# Mutating a minibinder against a Ligilactobacillus salivarius protein

The target is the putative Se/S carrier protein-like domain-containing protein from Ligilactobacillus salivarius.

Target sequence: MKKQPFTMIVFNSTHAAIEASEILKNNKQVNRIVNTPGKIENGCGLSIYVNDTNIDKITEPIQSFFDDKKVKAIYSGEKEGLSRSYTLVKEI

Starting binder sequence: EEEEEEEEEEEEGEESFNSAIGILRHILRDLDRYERTISKAEARSMEPLIQRLMGRQFSNVRFQNEEQRREFERMKGLVRRKLRRLASQ

In silico complex, binder last:
Amino acid sequence: MKKQPFTMIVFNSTHAAIEASEILKNNKQVNRIVNTPGKIENGCGLSIYVNDTNIDKITEPIQSFFDDKKVKAIYSGEKEGLSRSYTLVKEI
Amino acid sequence: EEEEEEEEEEEEGEESFNSAIGILRHILRDLDRYERTISKAEARSMEPLIQRLMGRQFSNVRFQNEEQRREFERMKGLVRRKLRRLASQ
């Protein structure tokens, strides 16, 4: 059984997503920019995928993005093979 | 199932063509949509960020054929040129 948990941060704009990704990388948090899945926000825009489940640690360096309403939502997810599932954790 | 979308396995450090081209399309769409409203300062701040994204995530993109590779390079060029135009004047 191979289930890989992850965190996805959905952003309101391309600029916000890319800027946040760079901040996280500078804070040693591995992450990737991905297309927002169609299942979870009309599939429009960019999100950050993090292969880690410690949401508080992940989001600490970009707290201002939450205060400024640049983050739309946070999802917890699981990847199993080609299948991905998403659970809403927080809506901003 | 969206077999047309075909969920591609994305390995660490490797990006699928579909994912990479989708990201570039979103960036280009936003640049075109907000061309008249984006400030010069905003454009200047975005340019290095997008260039670093391309250098990091797109350094190892998987292509099924040469046509995909050419389209990818074309889209990268379009995004880069648009950003430079917006950031310069």

All structures and binding changes described here are computed predictions, not measurements.

Design 1. With E15R, the binder is predicted to hold more loosely than the baseline, which at this point is the starting design. Binder E15 lies in a loop and forms a salt bridge with target R32. Arginine gains a hydrogen bond to the backbone of target I33, but it also places a positive charge beside R32. Trading attraction for repulsion probably outweighs the new bond, and E15 is kept.

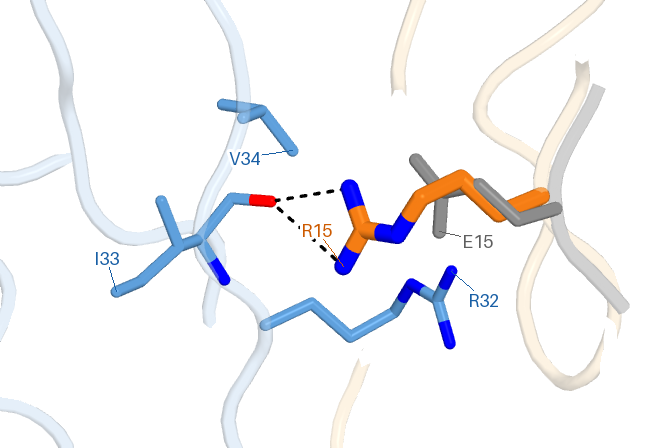
E15R beside target R32, I33 and V34, with the old side chain in gray, the new one in orange and target residues in blue. In every panel, a dashed line is a polar contact in that particular model; the text counts only contacts that most of the models share.

Design 2. D30E is evaluated for its effect on binding, and the prediction is favorable. In the binder's second helix, either acid rests against target T14 and hydrogen-bonds to it, backbone included. The differences lie elsewhere: binder H26 gains a hydrogen bond to target T14 and binder E42 gains one to target H15, while a backbone bond to target N35 and some packing on target I18 disappear. The longer side chain may let the helices settle differently. D30E enters the baseline.

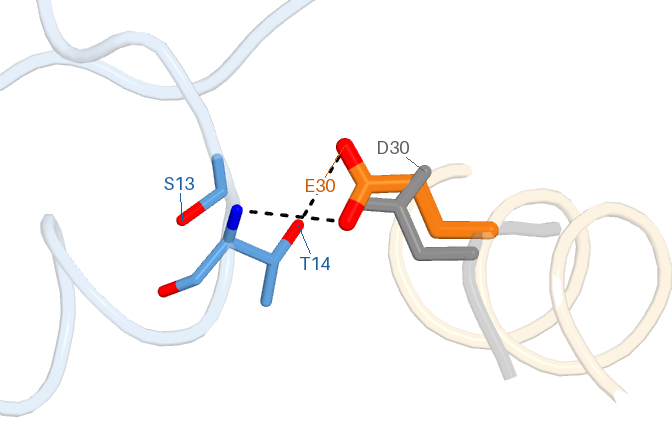
D30E with target S13 and T14.

Design 3. The modelled interface after E15F is plausibly far less stable than the baseline's. Phenylalanine lies against target R32 but cannot pair with its charge, and binder E42 loses its hydrogen bond to target H15. Together with E15R, this suggests that the loop needs the negative charge itself, and that merely avoiding repulsion is not enough.

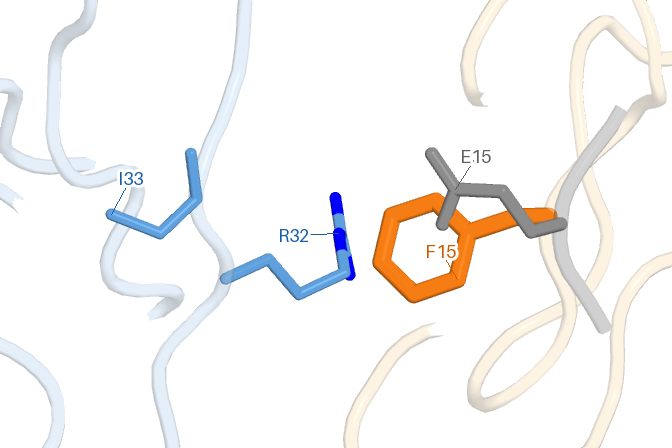
E15F with target R32 and I33.

Design 4. S19Y is predicted to make the binder bind much worse. Serine in the second helix only grazes target N35. Tyrosine makes a backbone hydrogen bond to that residue, but the binder shifts on the target, with binder E14 finding a salt bridge to target R32 and binder S45 losing its hydrogen bond to target H15. The large ring may not fit the original arrangement, and serine stays.

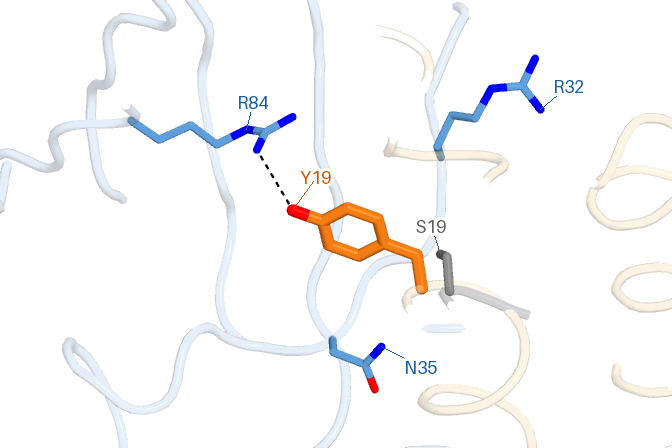
S19Y with target R32, N35 and R84.

Design 5. With E7L, predicted binding is on par with the baseline. Glutamate in the binder's first helix forms a salt bridge with target R84. Leucine instead nestles against target M8, V34, Y49 and R84 and makes a backbone hydrogen bond to R84. The new packing may simply offset the lost charge pair, and the mutation is not carried forward.

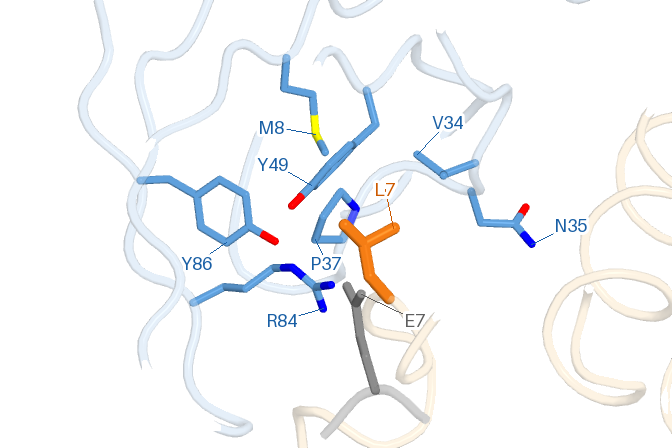
E7L with target M8, V34, N35, P37, Y49, R84 and Y86, the old binder overlaid on the new pose.

Design 6. For E4L, the computed effect on binding is neutral. Neither glutamate nor leucine at this first-helix position keeps a lasting contact with the target, so the added hydrophobic surface apparently has nothing to bury itself against. The baseline is unchanged.

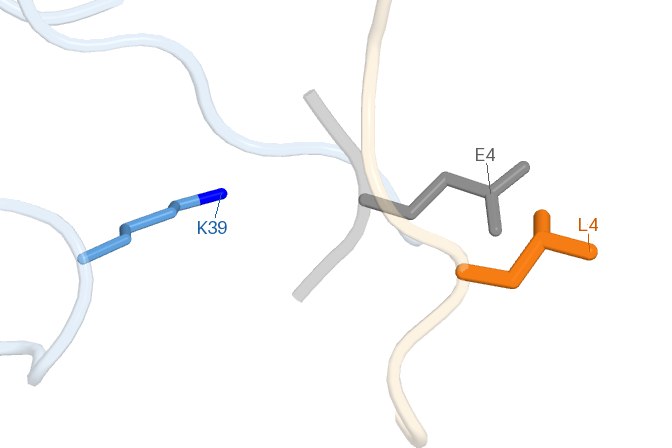
E4L with target K39.

Design 7. After E4D+E15H, the interface is predicted to be less stable. Binder position 4 stays out of contact, while histidine at 15 gives up the salt bridge and scarcely reaches target R32. The result agrees with the earlier replacements of E15, although this pair does not separate the effects of its two mutations. Neither is kept.

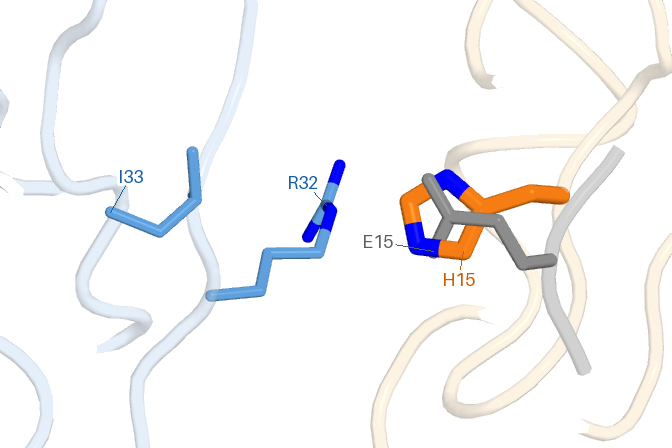
E15H with target R32 and I33.

Design 8. E42D is expected to make the binder bind worse. Glutamate in the third helix both touches target H15 and hydrogen-bonds to it, whereas aspartate retains only the touch. Binder E30 also loses its bond to the backbone of target T14. Since the charge is unchanged, the likely cause is reach, aspartate being one methylene group shorter. E42 stays.

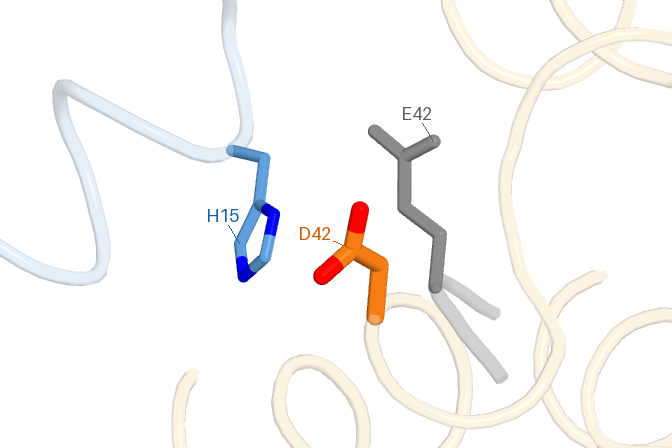
E42D with target H15.

Design 9. E5R+E30S gives a binder modelled as about as tight as the baseline. Arginine in the first helix leans on target L82, which glutamate only brushed. Serine at 30 still touches target T14 but makes no hydrogen bonds to it. The binder repositions, losing the bonds from its H26 and E42 while recovering packing on target I18 and a backbone bond to target N35. These changes may balance, so the bonds to T14 do not appear indispensable. Neither mutation is adopted.

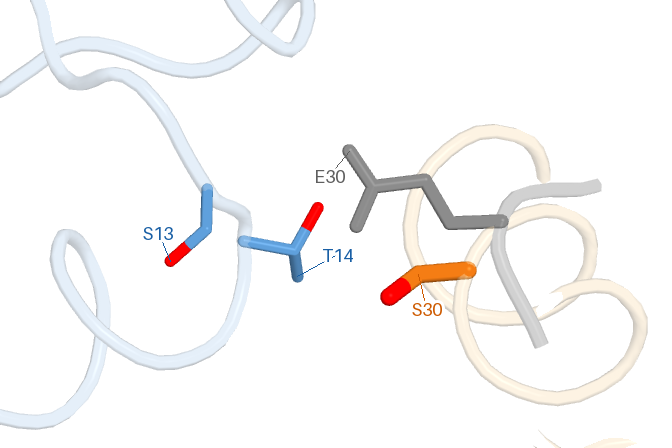
E30S with target S13 and T14.

Design 10. E1K+E5K is assessed for binding, and the prediction is neutral. Near the binder's amino terminus, E1 has no persistent partner and E5 only skims target P37 and L82. Neither lysine engages the target, which may explain why two charge reversals matter so little, even though binder E30 loses its packing on target T14. The baseline stands.

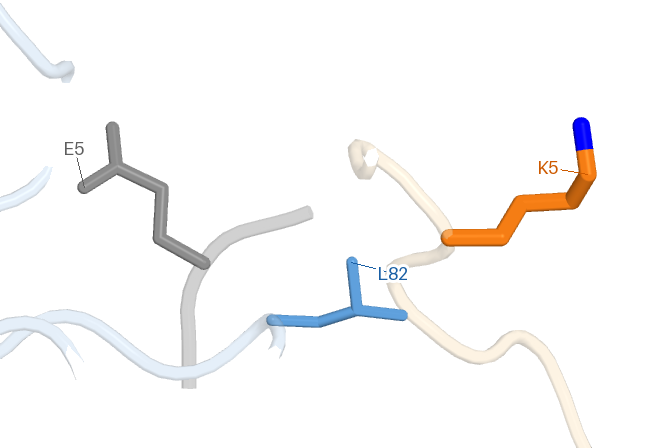
E5K with target L82, the old binder overlaid on the new pose.

Design 11. The computed interface after Q57M is plausibly less stable. Glutamine in the binder's third helix lies against target R32 and I33 and hydrogen-bonds to the I33 backbone. Methionine has no amide and keeps none of these contacts. The binder moves, and its E30 loses part of its hold on target T14. A new salt bridge from binder E11 to target K79 apparently cannot compensate, and Q57 is retained.

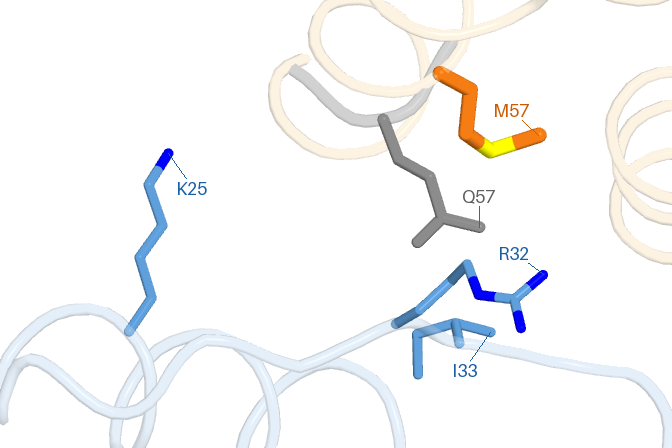
Q57M with target K25, R32 and I33.

Design 12. With E4F, the binder is predicted to bind no differently. Unlike glutamate, the ring reaches target S83 and R84, and binder E2 gains a salt bridge with target K39. The contacts do not explain why these additions bring no benefit, but E7L likewise adds first-helix packing without a net gain. The mutation is set aside.

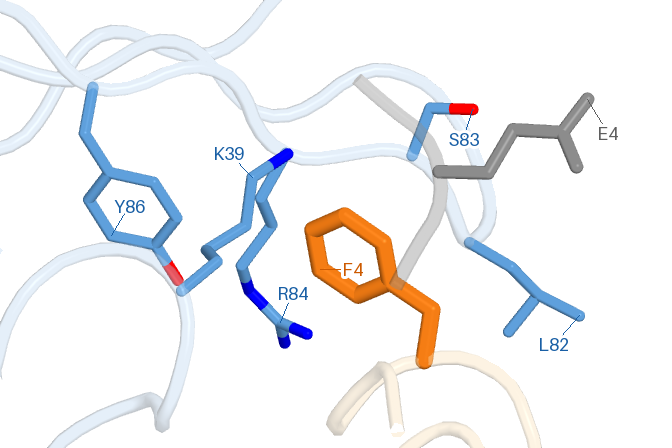
E4F with target K39, L82, S83, R84 and Y86, the old binder overlaid on the new pose.

Design 13. H26Y+L49K leaves predicted affinity level with the baseline. Tyrosine in the second helix preserves histidine's packing on target G45 and L46, though not its contact with target C44 or its hydrogen bond to target T14. Lysine in the third helix covers target I18, E19 and E22 just as leucine does. Its long carbon chain may stand in for leucine, with a charge compatible with the two acids. Neither mutation is carried forward.

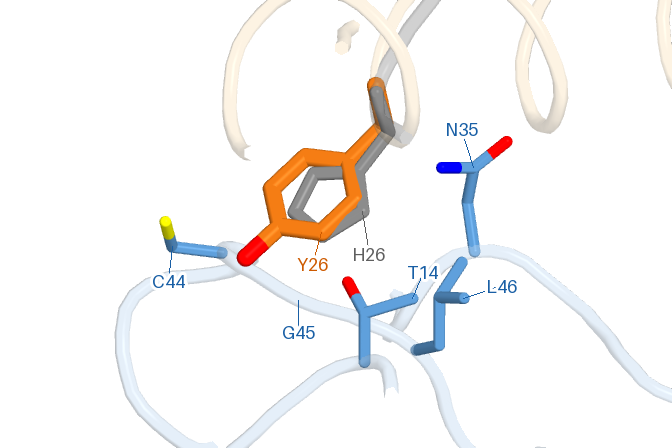
H26Y with target T14, N35, C44, G45 and L46.

Design 14. For E5V+E15W, the predicted effect on binding is strongly unfavorable. Valine gives up only the faint contacts of binder E5, while tryptophan replaces the salt bridge to target R32 with packing. This resembles E15F alone and again suggests that a ring is a poor substitute for the acid, though a contribution from E5V cannot be excluded. Both are dropped.

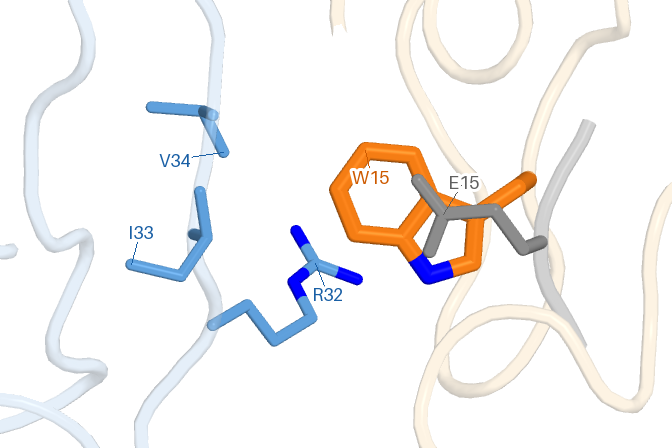
E15W with target R32, I33 and V34.

Design 15. After E10Q, the modelled interface is plausibly as stable as before. This binder loop position goes from having no regular contact to glancing off target R32, so it appears peripheral. Binder E30 loses its packing and backbone bond with target T14 at no evident cost. The baseline remains the same.

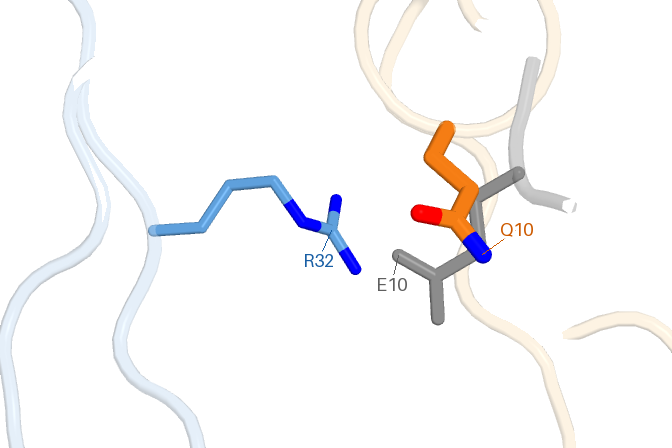
E10Q with target R32, the old binder overlaid on the new pose.

Design 16. L49I is predicted to make the binder bind far worse. Leucine spans target I18, E19 and E22, but isoleucine reaches only I18. Hydrogen bonds also vanish from binder H26 to target T14 and from binder E42 and S45 to target H15. Isoleucine branches closer to the backbone than leucine or lysine, both of which keep the whole span, so shape probably matters more here than hydrophobicity. L49 stays.

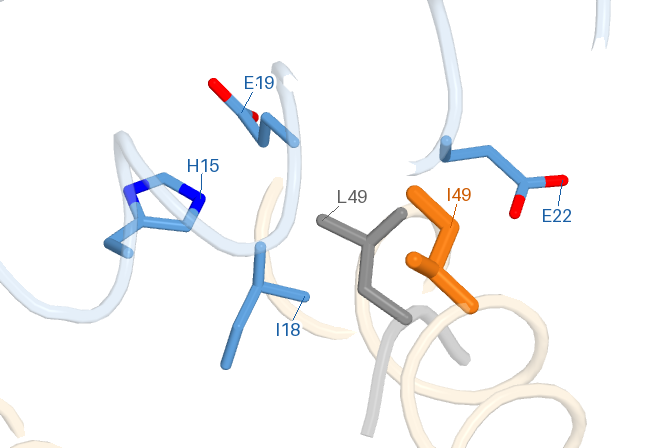
L49I with target H15, I18, E19 and E22.

Design 17. With E8R+G22D, the binder is expected to be on par with the baseline. Position 8 in the first helix remains clear of the target, and position 22 in the second stays at the fringe of target N35. The binder shifts and its E30 loses the bond to the backbone of target T14, but neither new side chain finds a firm partner. Neither is kept.

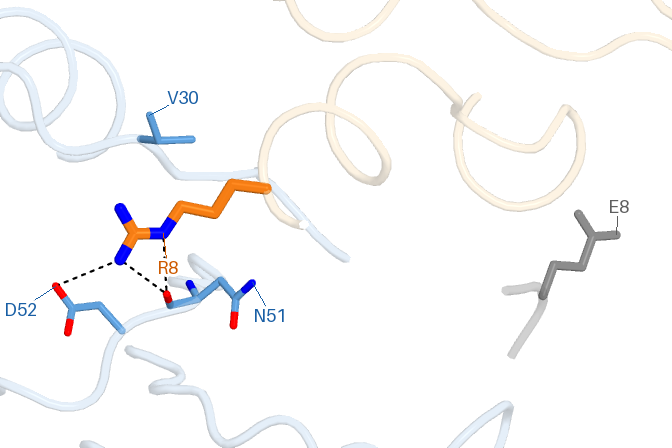
E8R with target V30, N51 and D52, the old binder overlaid on the new pose.

Design 18. M46F+A87L is evaluated for binding, and the prediction is favorable. Methionine in the third helix contacts target H15, while phenylalanine covers both H15 and I18. Binder I27 regains target I18, binder S19 recovers its backbone bond to target N35, and binder E30 switches its backbone partner from target T14 to H15. Binder H26 loses its bond to T14. Position 87, in the fourth helix, stays off the interface. Broader packing by the ring is a plausible explanation, but neither mutation is tested alone and A87L could act indirectly. Both enter the baseline.

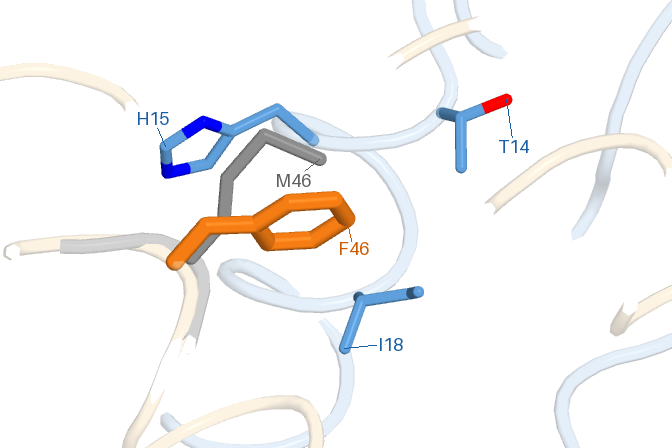
M46F with target T14, H15 and I18.

The best design overall is D30E+M46F+A87L. It is predicted to bind far better than the starting design, and its interface is modelled with confidence.

Final binder sequence: EEEEEEEEEEEEGEESFNSAIGILRHILRELDRYERTISKAEARSFEPLIQRLMGRQFSNVRFQNEEQRREFERMKGLVRRKLRRLLSQ

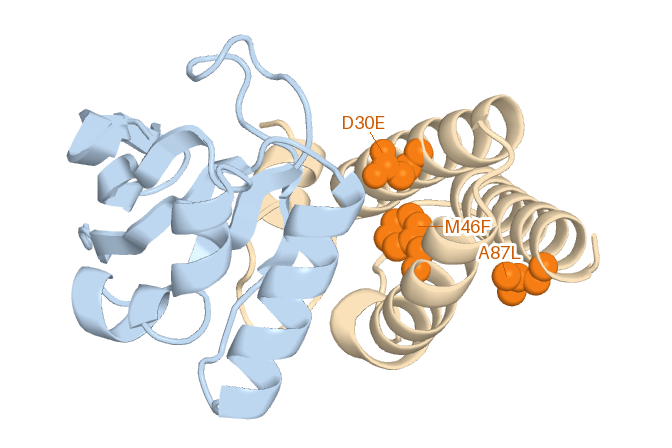
The final complex, with the target in pale blue, the binder in pale orange and side chains that differ from the start as orange spheres.

Around target R32 and I33, the predictions favor specific polar partners: a glutamate at binder position 15 for the salt bridge, and a glutamine at 57 to hydrogen-bond to the backbone. They favor small serine over tyrosine at binder position 19, beside target N35. In the final model, binder I23 and H26 cover target L46, although I23 is never varied.

Along the target helix from T14 to E22, the predictions favor side chains with enough reach. Glutamate does better than aspartate at binder positions 30 and 42, although serine at 30 is tolerated alongside E5R. Phenylalanine at 46, over target H15 and I18, is favored in combination with leucine at 87. Binder position 49 is best filled by a side chain that extends to target E19 and E22, as leucine and lysine do.

The predictions argue against replacing the binder's acid at 15 or amide at 57, shortening the acid at 42, placing a bulky ring at 19, or using isoleucine at 49. They show no gain from the charge changes or extra packing tried near the binder's amino terminus, so they favor a close fit at the main interface over simply adding contacts.